Client: The target is a DUF4294 domain-containing protein from Flavobacteriales.

Target sequence: MTTKKTLSVFLLILSFNLYLSQEVVIKDDKVLLDGKQILKSEKINMAQYSFYTMKDDEEILMYRYMDNETPKYQDDDYYVLNFITEKIKIESTDFTKILNFMNSRKGMEKLIKWLLKERVITNEGELNPERVQIFKDKYDENITERTLR

Starting minibinder: QSEEGLSLKERHALRRRKRAAEQETPRDRLLYSNKSPLSDEEVFVRMARNYMRENGLSPAELLEIIQQ

A model of the two together, with the target as the first chain:
Amino acid sequence: MTTKKTLSVFLLILSFNLYLSQEVVIKDDKVLLDGKQILKSEKINMAQYSFYTMKDDEEILMYRYMDNETPKYQDDDYYVLNFITEKIKIESTDFTKILNFMNSRKGMEKLIKWLLKERVITNEGELNPERVQIFKDKYDENITERTLR
Amino acid sequence: QSEEGLSLKERHALRRRKRAAEQETPRDRLLYSNKSPLSDEEVFVRMARNYMRENGLSPAELLEIIQQ
């Protein structure tokens, strides 16, 4: 087949992927997915954000930055994602998932986009309990167990 | 105790305090606190260091990211 057909198929695949891209914006304490609000957010301080359902105003997720209090890990600070209604928390040192230095709100947009991609949060702003457990199994570093024993 | 008459923020703060009181360990109580042991500036500096370490970035490269 010709080079033109190969290029056309590539452009169609690329266009399809762009169409499926999800845009997450946090504005005025609202989490918007492609312009539609799916959650409420609250910046408690630079280290701490909470997220609430639209339906019941229930807190389902809290992000919190944690300093590592042991001498062995003084430079190994971590963050916690606390899936409050599922009573599941994960601990991670992978700040590439959530960090924006100029704007913690932009970091939280990355967080929500990550959780949507992992299907932990549905497009309707609800937690998927099965996916929360899979997410914990995949990403939890269990840092406090290692440092507090 | 009662959530009647509370703003949205006040209601959530009350719920977090109640959850913190239910926790068994000091670290879990801290997770529900509205307070950080670190100032916002200290958090920023630590997050910047952690980001540079995780991504193999120099301070100059980080500065470029900040300026975007």

Consultant: The structures and outcomes we discuss are all computed predictions, unverified by measurement.

Client: The first mutant carries L8→N and Y51→M. In the starting binder, our reference, L8 in helix 1 rests on target D57, and Y51 in helix 3 on target L99 and F101. Is the pair harmful or helpful to the complex?

Consultant: Neither; the prediction is roughly neutral. N8 only grazes D57, while M51 keeps L99 but gives up F101. Methionine seems to supply enough hydrophobic contact to stand in for the ring. The reference stays.

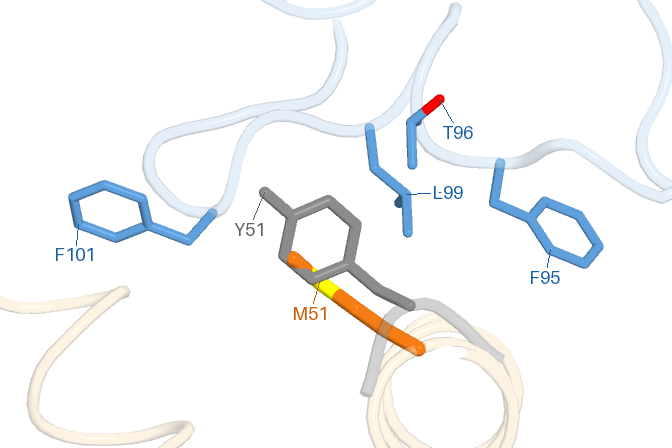
Y51→M beside target F95, T96, L99 and F101, with the old side chain gray, the new one orange and target residues blue. In every panel, a dashed line is a polar contact in that particular model; only those that persist from model to model count as bonds in the text.

Client: Binder loop residue P37 brushes target R64, and Q67 in helix 4 has no lasting contact. Is binding worse or better with P37→A and Q67→R?

Consultant: Neither; predicted binding is unchanged. Neither new residue settles against the target, so both positions probably contribute little.

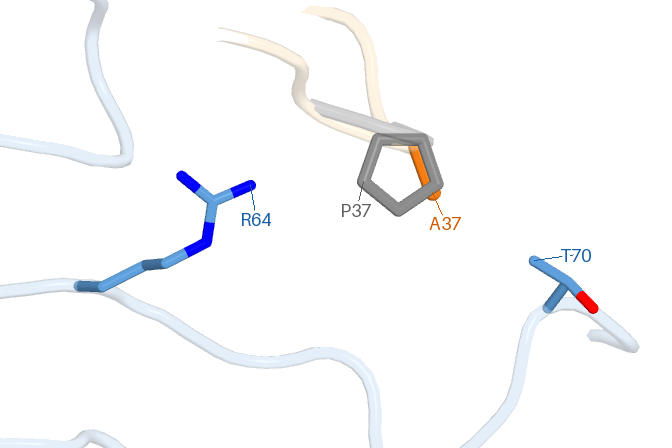
P37→A near target R64 and T70.

Client: I'm deciding whether to order K35→R. This loop lysine has a backbone hydrogen bond with target R64. Does the mutant bind better or worse than the reference?

Consultant: Neither, it's expected to be about the same. Arginine keeps that bond, which presumably doesn't depend on which basic side chain is attached.

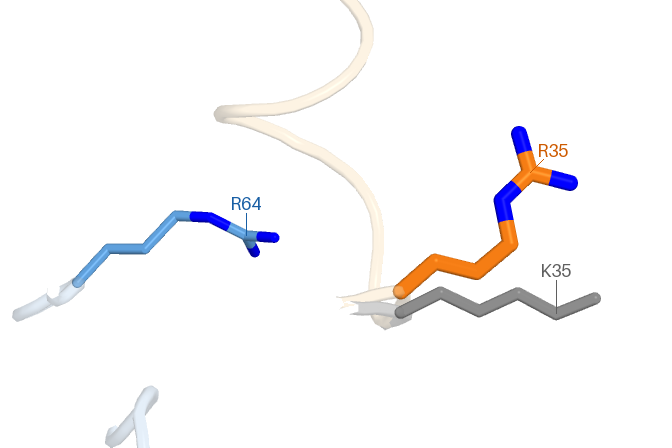
K35→R beside target R64.

Client: In helix 1, H12 lies against target Y52 and D57, and R15 skims target D57 and E58. How's binding affected by H12→Q with R15→H?

Consultant: Negatively, in the prediction. The binder can't be placed reliably, so there are no new contacts to interpret. Removing positive charge beside an acidic patch may hurt, but the two mutations can't be separated.

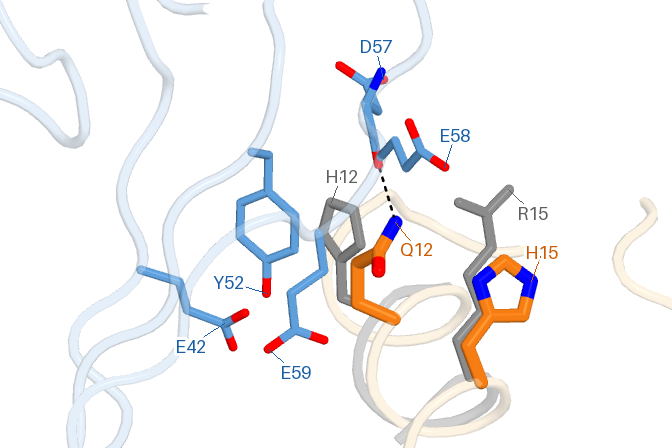
H12→Q and R15→H with target E42, Y52, D57, E58 and E59.

Client: Binder E54 touches target T96, and I66 in helix 4 touches target F101. Are E54→D and I66→L harmful or helpful?

Consultant: Neither; they're modelled as roughly neutral. The shorter D54 hardly reaches target F95 and T96, while L66 meets target F101 and M102. Both preserve the old chemistry, which may explain the tolerance.

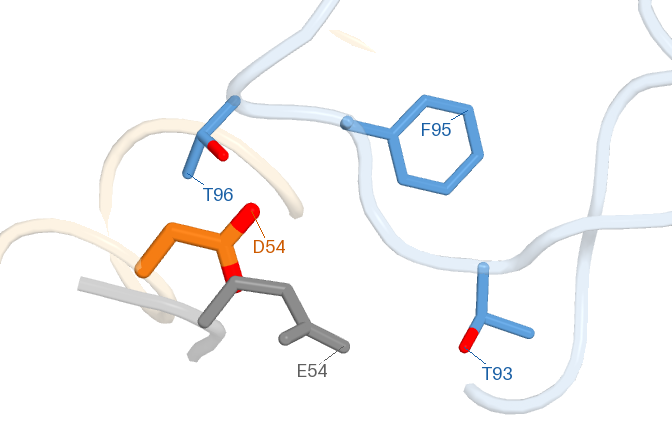
E54→D near target T93, F95 and T96.

Client: Back to binder H12, against target Y52 and D57. Is binding worse or better with H12→R alone?

Consultant: Better, by prediction. R12 stays against Y52 and forms salt bridges with target E42 and D57. Its long, positive side chain probably suits this site because it reaches both carboxylates. The gain comes despite binder D28 losing its salt bridge to target K89. This mutant becomes the reference.

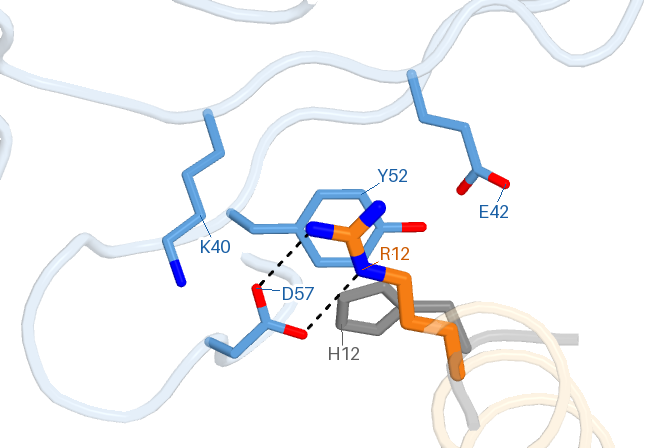
H12→R among target K40, E42, Y52 and D57.

Client: I'm considering ordering Q23→P with Y51→L. Binder Q23, in a loop, grazes target K89, and Y51 rests on target L99 and F101. Does it bind better or worse than the new reference?

Consultant: Worse; predicted binding drops. The binder shifts on the target, P23 holds no contact, and L51 meets target T96 and L99 but misses F101. Binder R16 also loses its salt bridge to target E59. Either proline's constrained backbone or leucine's shorter reach could be responsible.

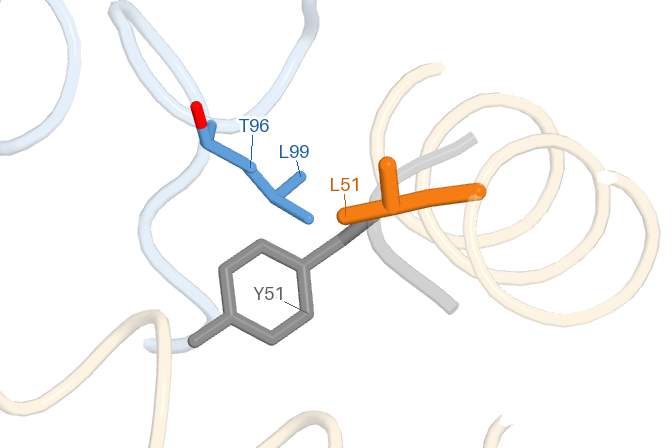
Y51→L near target T96 and L99, with the old binder laid onto the new pose.

Client: In helix 1, R15 skims target D56, D57 and E58, while R19 forms a salt bridge with target E59 and leans on I84. How's binding affected by R15→K and R19→L?

Consultant: It isn't, really, as modelled. K15 just reaches D56 and L19 just reaches I84. The R19 salt bridge appears dispensable, perhaps because binder R16 also pairs with E59.

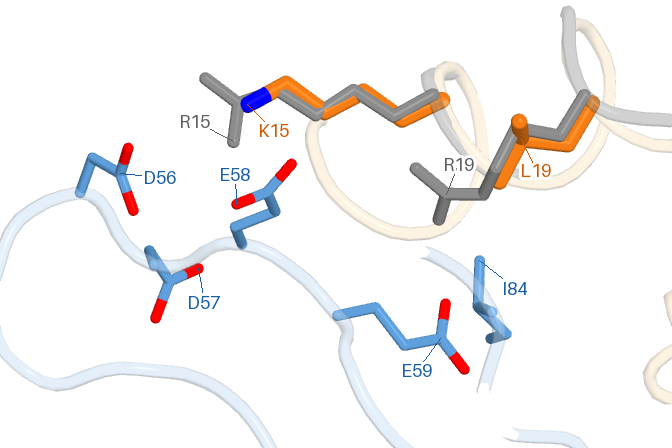
R19→L and R15→K with target D56, D57, E58, E59 and I84.

Client: Binder Y51 covers target L99 and F101, and E54 touches target T96, close to the negative D94. Are Y51→E and E54→I harmful or helpful to the complex?

Consultant: Helpful, the prediction says. E51 lies along target L99, F101 and M102 and hydrogen-bonds to the backbone of N100, F101 and M102. A carboxylate can accept bonds from backbone NH groups, which probably lets it suit this otherwise greasy loop. I54 rests on target F95 and T96 and removes the like charge near D94. Either mutation could drive the gain, and both join R12 in the reference.

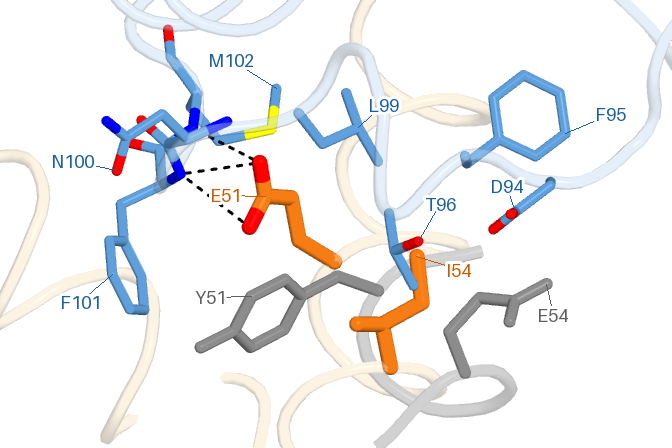
Y51→E and E54→I with target D94, F95, T96 and L99 through M102.

Client: Another candidate to order has D40→N and R46→I, in helix 3. D40 touches target M46 and hydrogen-bonds to its backbone; R46 lies on target Y65 and forms a salt bridge with D77. Better or worse than the reference?

Consultant: Worse; binding is expected to fall. N40 leaves M46 and only brushes target N45, while I46 keeps Y65 without the salt bridge. Losing either polar interaction might account for it.

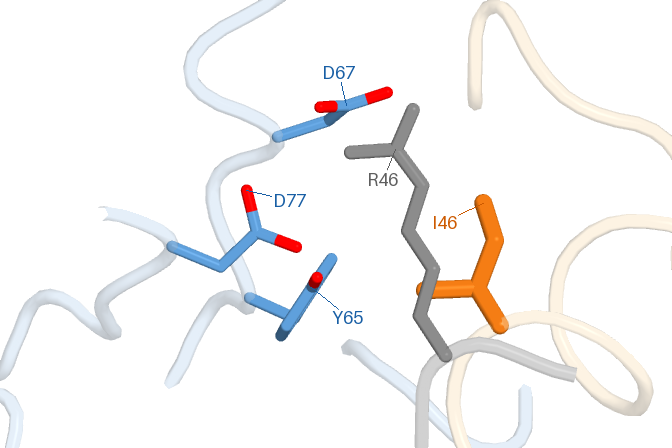
R46→I beside target Y65, D67 and D77.

Client: R27 in helix 2 pairs with target E69, hydrogen-bonds to Y78 and touches T144. N55 in helix 3 meets target F101. How's binding affected by R27→K and N55→V?

Consultant: Negatively, as computed. K27 retains only T144, and V55 has no stable partner. Lysine keeps the charge but may lack the reach and bonding geometry of arginine, though the lost F101 contact could matter too.

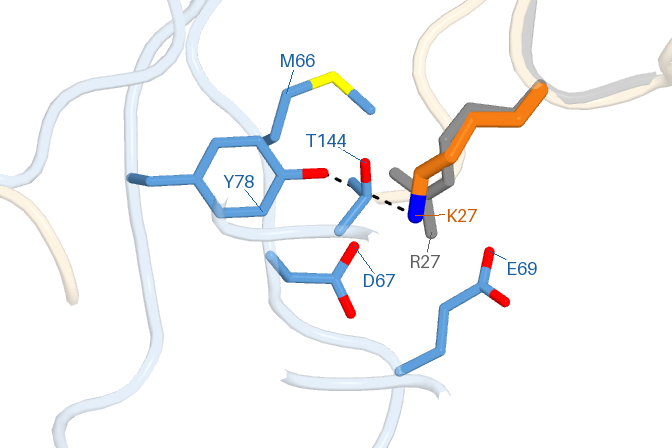
R27→K among target M66, D67, E69, Y78 and T144.

Client: L31 in helix 2 nestles against target M62, V80 and K89, and N50 in helix 3 touches target F95. Are L31→A and N50→I harmful or helpful?

Consultant: Neither; the modelled effect is roughly neutral. A31 makes only glancing contact, while I50 reaches target L99 as well as F95. Added hydrophobic contact may offset the loss, or neither change may matter much.

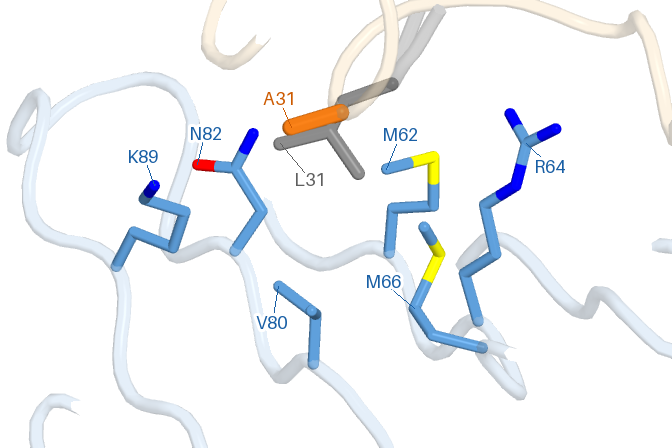
L31→A among target M62, R64, M66, V80, N82 and K89.

Client: Binder loop residue L38 sits on target Y65 and D67, and E51 bonds to the target backbone from N100 to M102. Is binding worse or better with L38→K and E51→R?

Consultant: Worse, in the prediction. K38 gains a salt bridge with D67 but leaves Y65. R51 still touches target L99 and F101, but the backbone bonds are gone. Arginine's side chain can't accept them, which is a plausible cause, although K38 may share the blame.

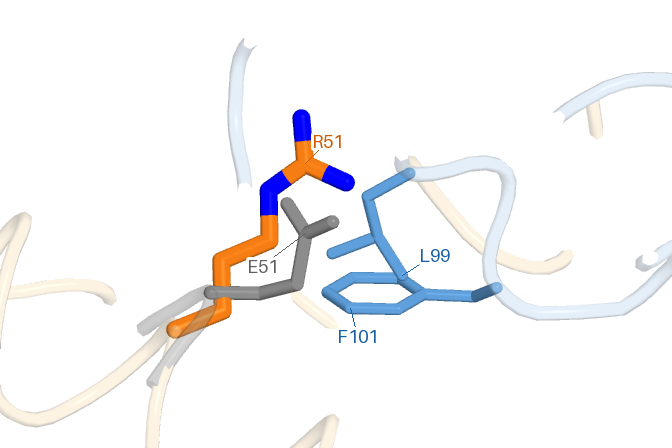
E51→R near target L99 and F101, with the old binder laid onto the new pose.

Client: Suppose I order R46→Q with N55→R. Binder R46 contacts target Y65 and pairs with D77, and N55 touches target F101. Does that bind better or worse than the reference?

Consultant: Worse; computed binding drops. Q46 keeps Y65 but loses D77, and R55 finds no steady partner. Arginine may fit poorly beside F101, but this pair doesn't separate that from the change at 46.

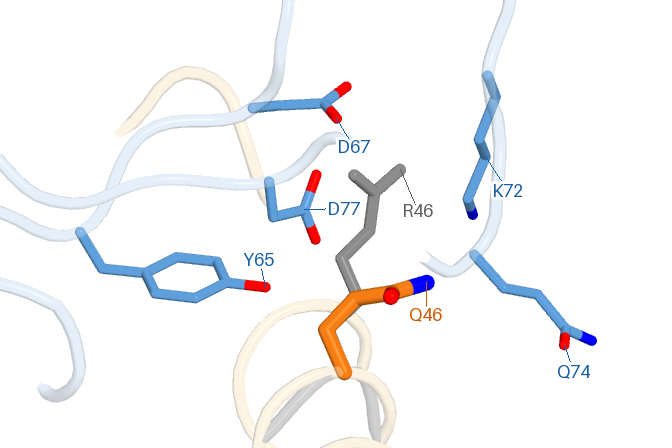
R46→Q with target Y65, D67, K72, Q74 and D77.

Client: Binder loop residue N34 touches target I44 and has a backbone hydrogen bond with N45, while N55 meets target F101. How's binding affected by N34→D and N55→H?

Consultant: Positively, and the predicted gain is large. D34 only skims target I44, N45, Q48 and R64, while H55 stays on F101. Elsewhere, binder R27 gains a salt bridge with target E91, and binder L31 loses target M62 and V80. Histidine's ring may suit F101, and aspartate may favor the nearby positive R64, but the contacts don't explain so large a gain. Both mutations enter the reference.

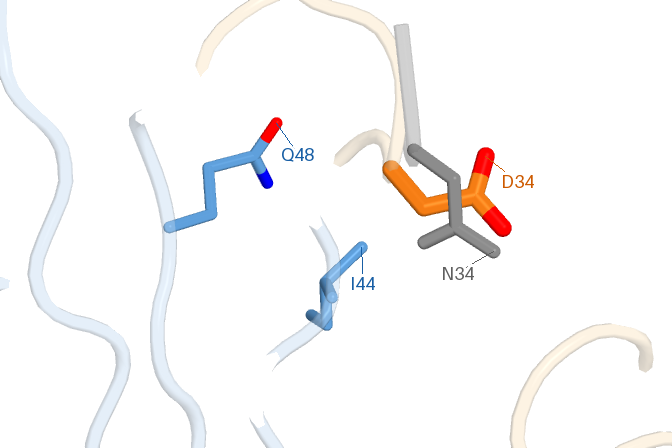
N34→D near target I44 and Q48.

Client: Binder D40 touches target M46 and bonds to its backbone, and I66 rests on target M102. Are D40→E and I66→T harmful or helpful to the complex?

Consultant: Harmful, as modelled. E40 still touches M46 but loses the hydrogen bond. T66 meets target F101 and M102, while binder F44 and A48 switch from M102 to F101. Glutamate may be too long for the bond, or threonine too polar for this hydrophobic cluster.

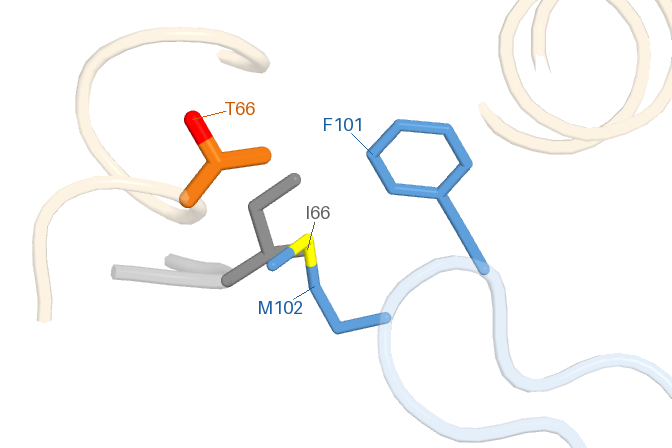
I66→T beside target F101 and M102.

Client: K9 in helix 1 grazes target E42, and D28 in helix 2 forms a salt bridge with target K89. Is binding worse or better with K9→Q and D28→E?

Consultant: Neither; expected binding is unchanged. Q9 has no persistent contact and E28 preserves the bridge, so either acid seems to serve.

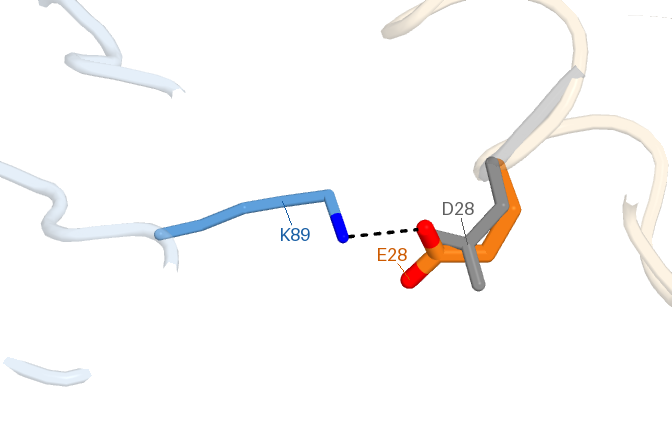
D28→E beside target K89.

Client: I'm weighing an order for R46→L alone. The arginine lies on target Y65 and pairs with D77. Does the mutant bind better or worse than the reference?

Consultant: Neither, it's predicted to be about the same. L46 fits against target Y65, D67 and D77 with no salt bridge, so packing appears sufficient. That casts suspicion on D40→N and N55→R in the earlier pairs, although isoleucine and glutamine needn't behave like leucine. The reference keeps R46.

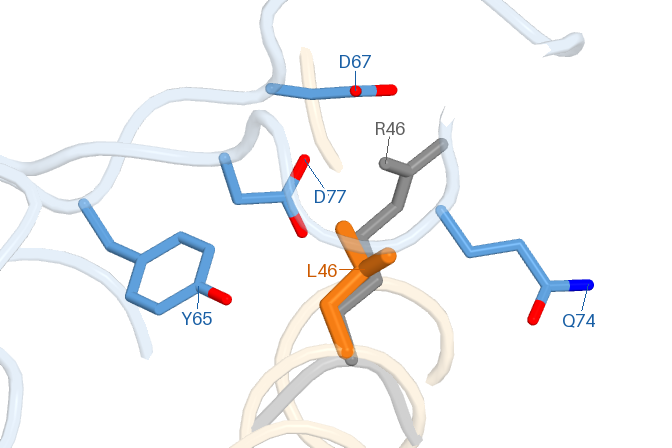
R46→L with target Y65, D67, Q74 and D77.

Client: Binder loop residue S36 lightly contacts target N45, A47, Q48 and R64, and E51 holds the target backbone from N100 to M102. How's binding affected by S36→G with E51→Y?

Consultant: Negatively, with a large predicted loss. The restored tyrosine rests on target L99 and F101 without the backbone bonds, and G36 merely brushes R64. This again suggests that the carboxylate at 51 matters, though glycine could also loosen the binder's loop.

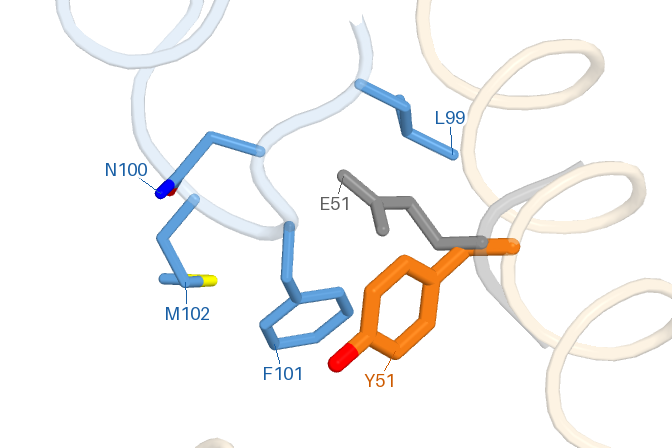
E51→Y beside target L99, N100, F101 and M102.

Client: Which design comes out best overall?

Consultant: The one carrying H12→R, N34→D, Y51→E, E54→I and N55→H. It is predicted to bind far better than the start, with a confidently modelled interface.

Final sequence: QSEEGLSLKERRALRRRKRAAEQETPRDRLLYSDKSPLSDEEVFVRMARNEMRIHGLSPAELLEIIQQ

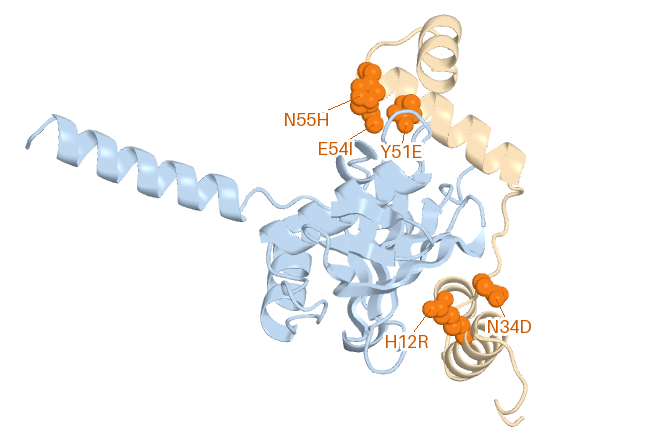
The final complex, with the target pale blue, the binder pale orange and side chains that differ from the start as orange spheres.

Client: So what does this target want from a binder?

Consultant: The predictions favor positive side chains on helix 1, facing target E42, D57 and E59. Binder R12 is the one improvement isolated by a single mutation, and R16 bridges to the same acidic patch. In the middle of the binder, R27 engages target Y78 and E91, an acid at 28 pairs with target K89, and positions 30, 31, 33 and 35 make backbone hydrogen bonds with target R64.

On helix 3, they favor acids that reach the target's backbone: D40 for target M46, and E51 for target N100 through M102. Around these go hydrophobic or ring-bearing side chains, with I54 against target F95, H55 against target F101, and F44, M47, L62 and I66 around target M102. The evidence for D40, E51, I54 and H55, as for R27 and the loop's D34, comes from paired mutations, while F44, M47 and L62 rest on contacts alone.

The predictions argue against replacing E51 with arginine or tyrosine, changing D40 even conservatively, putting valine or arginine at 55, or shortening R27 to lysine, with the same caution about pairs. Not every salt bridge needs protecting, since those of binder R19 and R46 can go at little predicted cost. The ones to keep are those of R12, along with the hydrogen bonds to the target's backbone.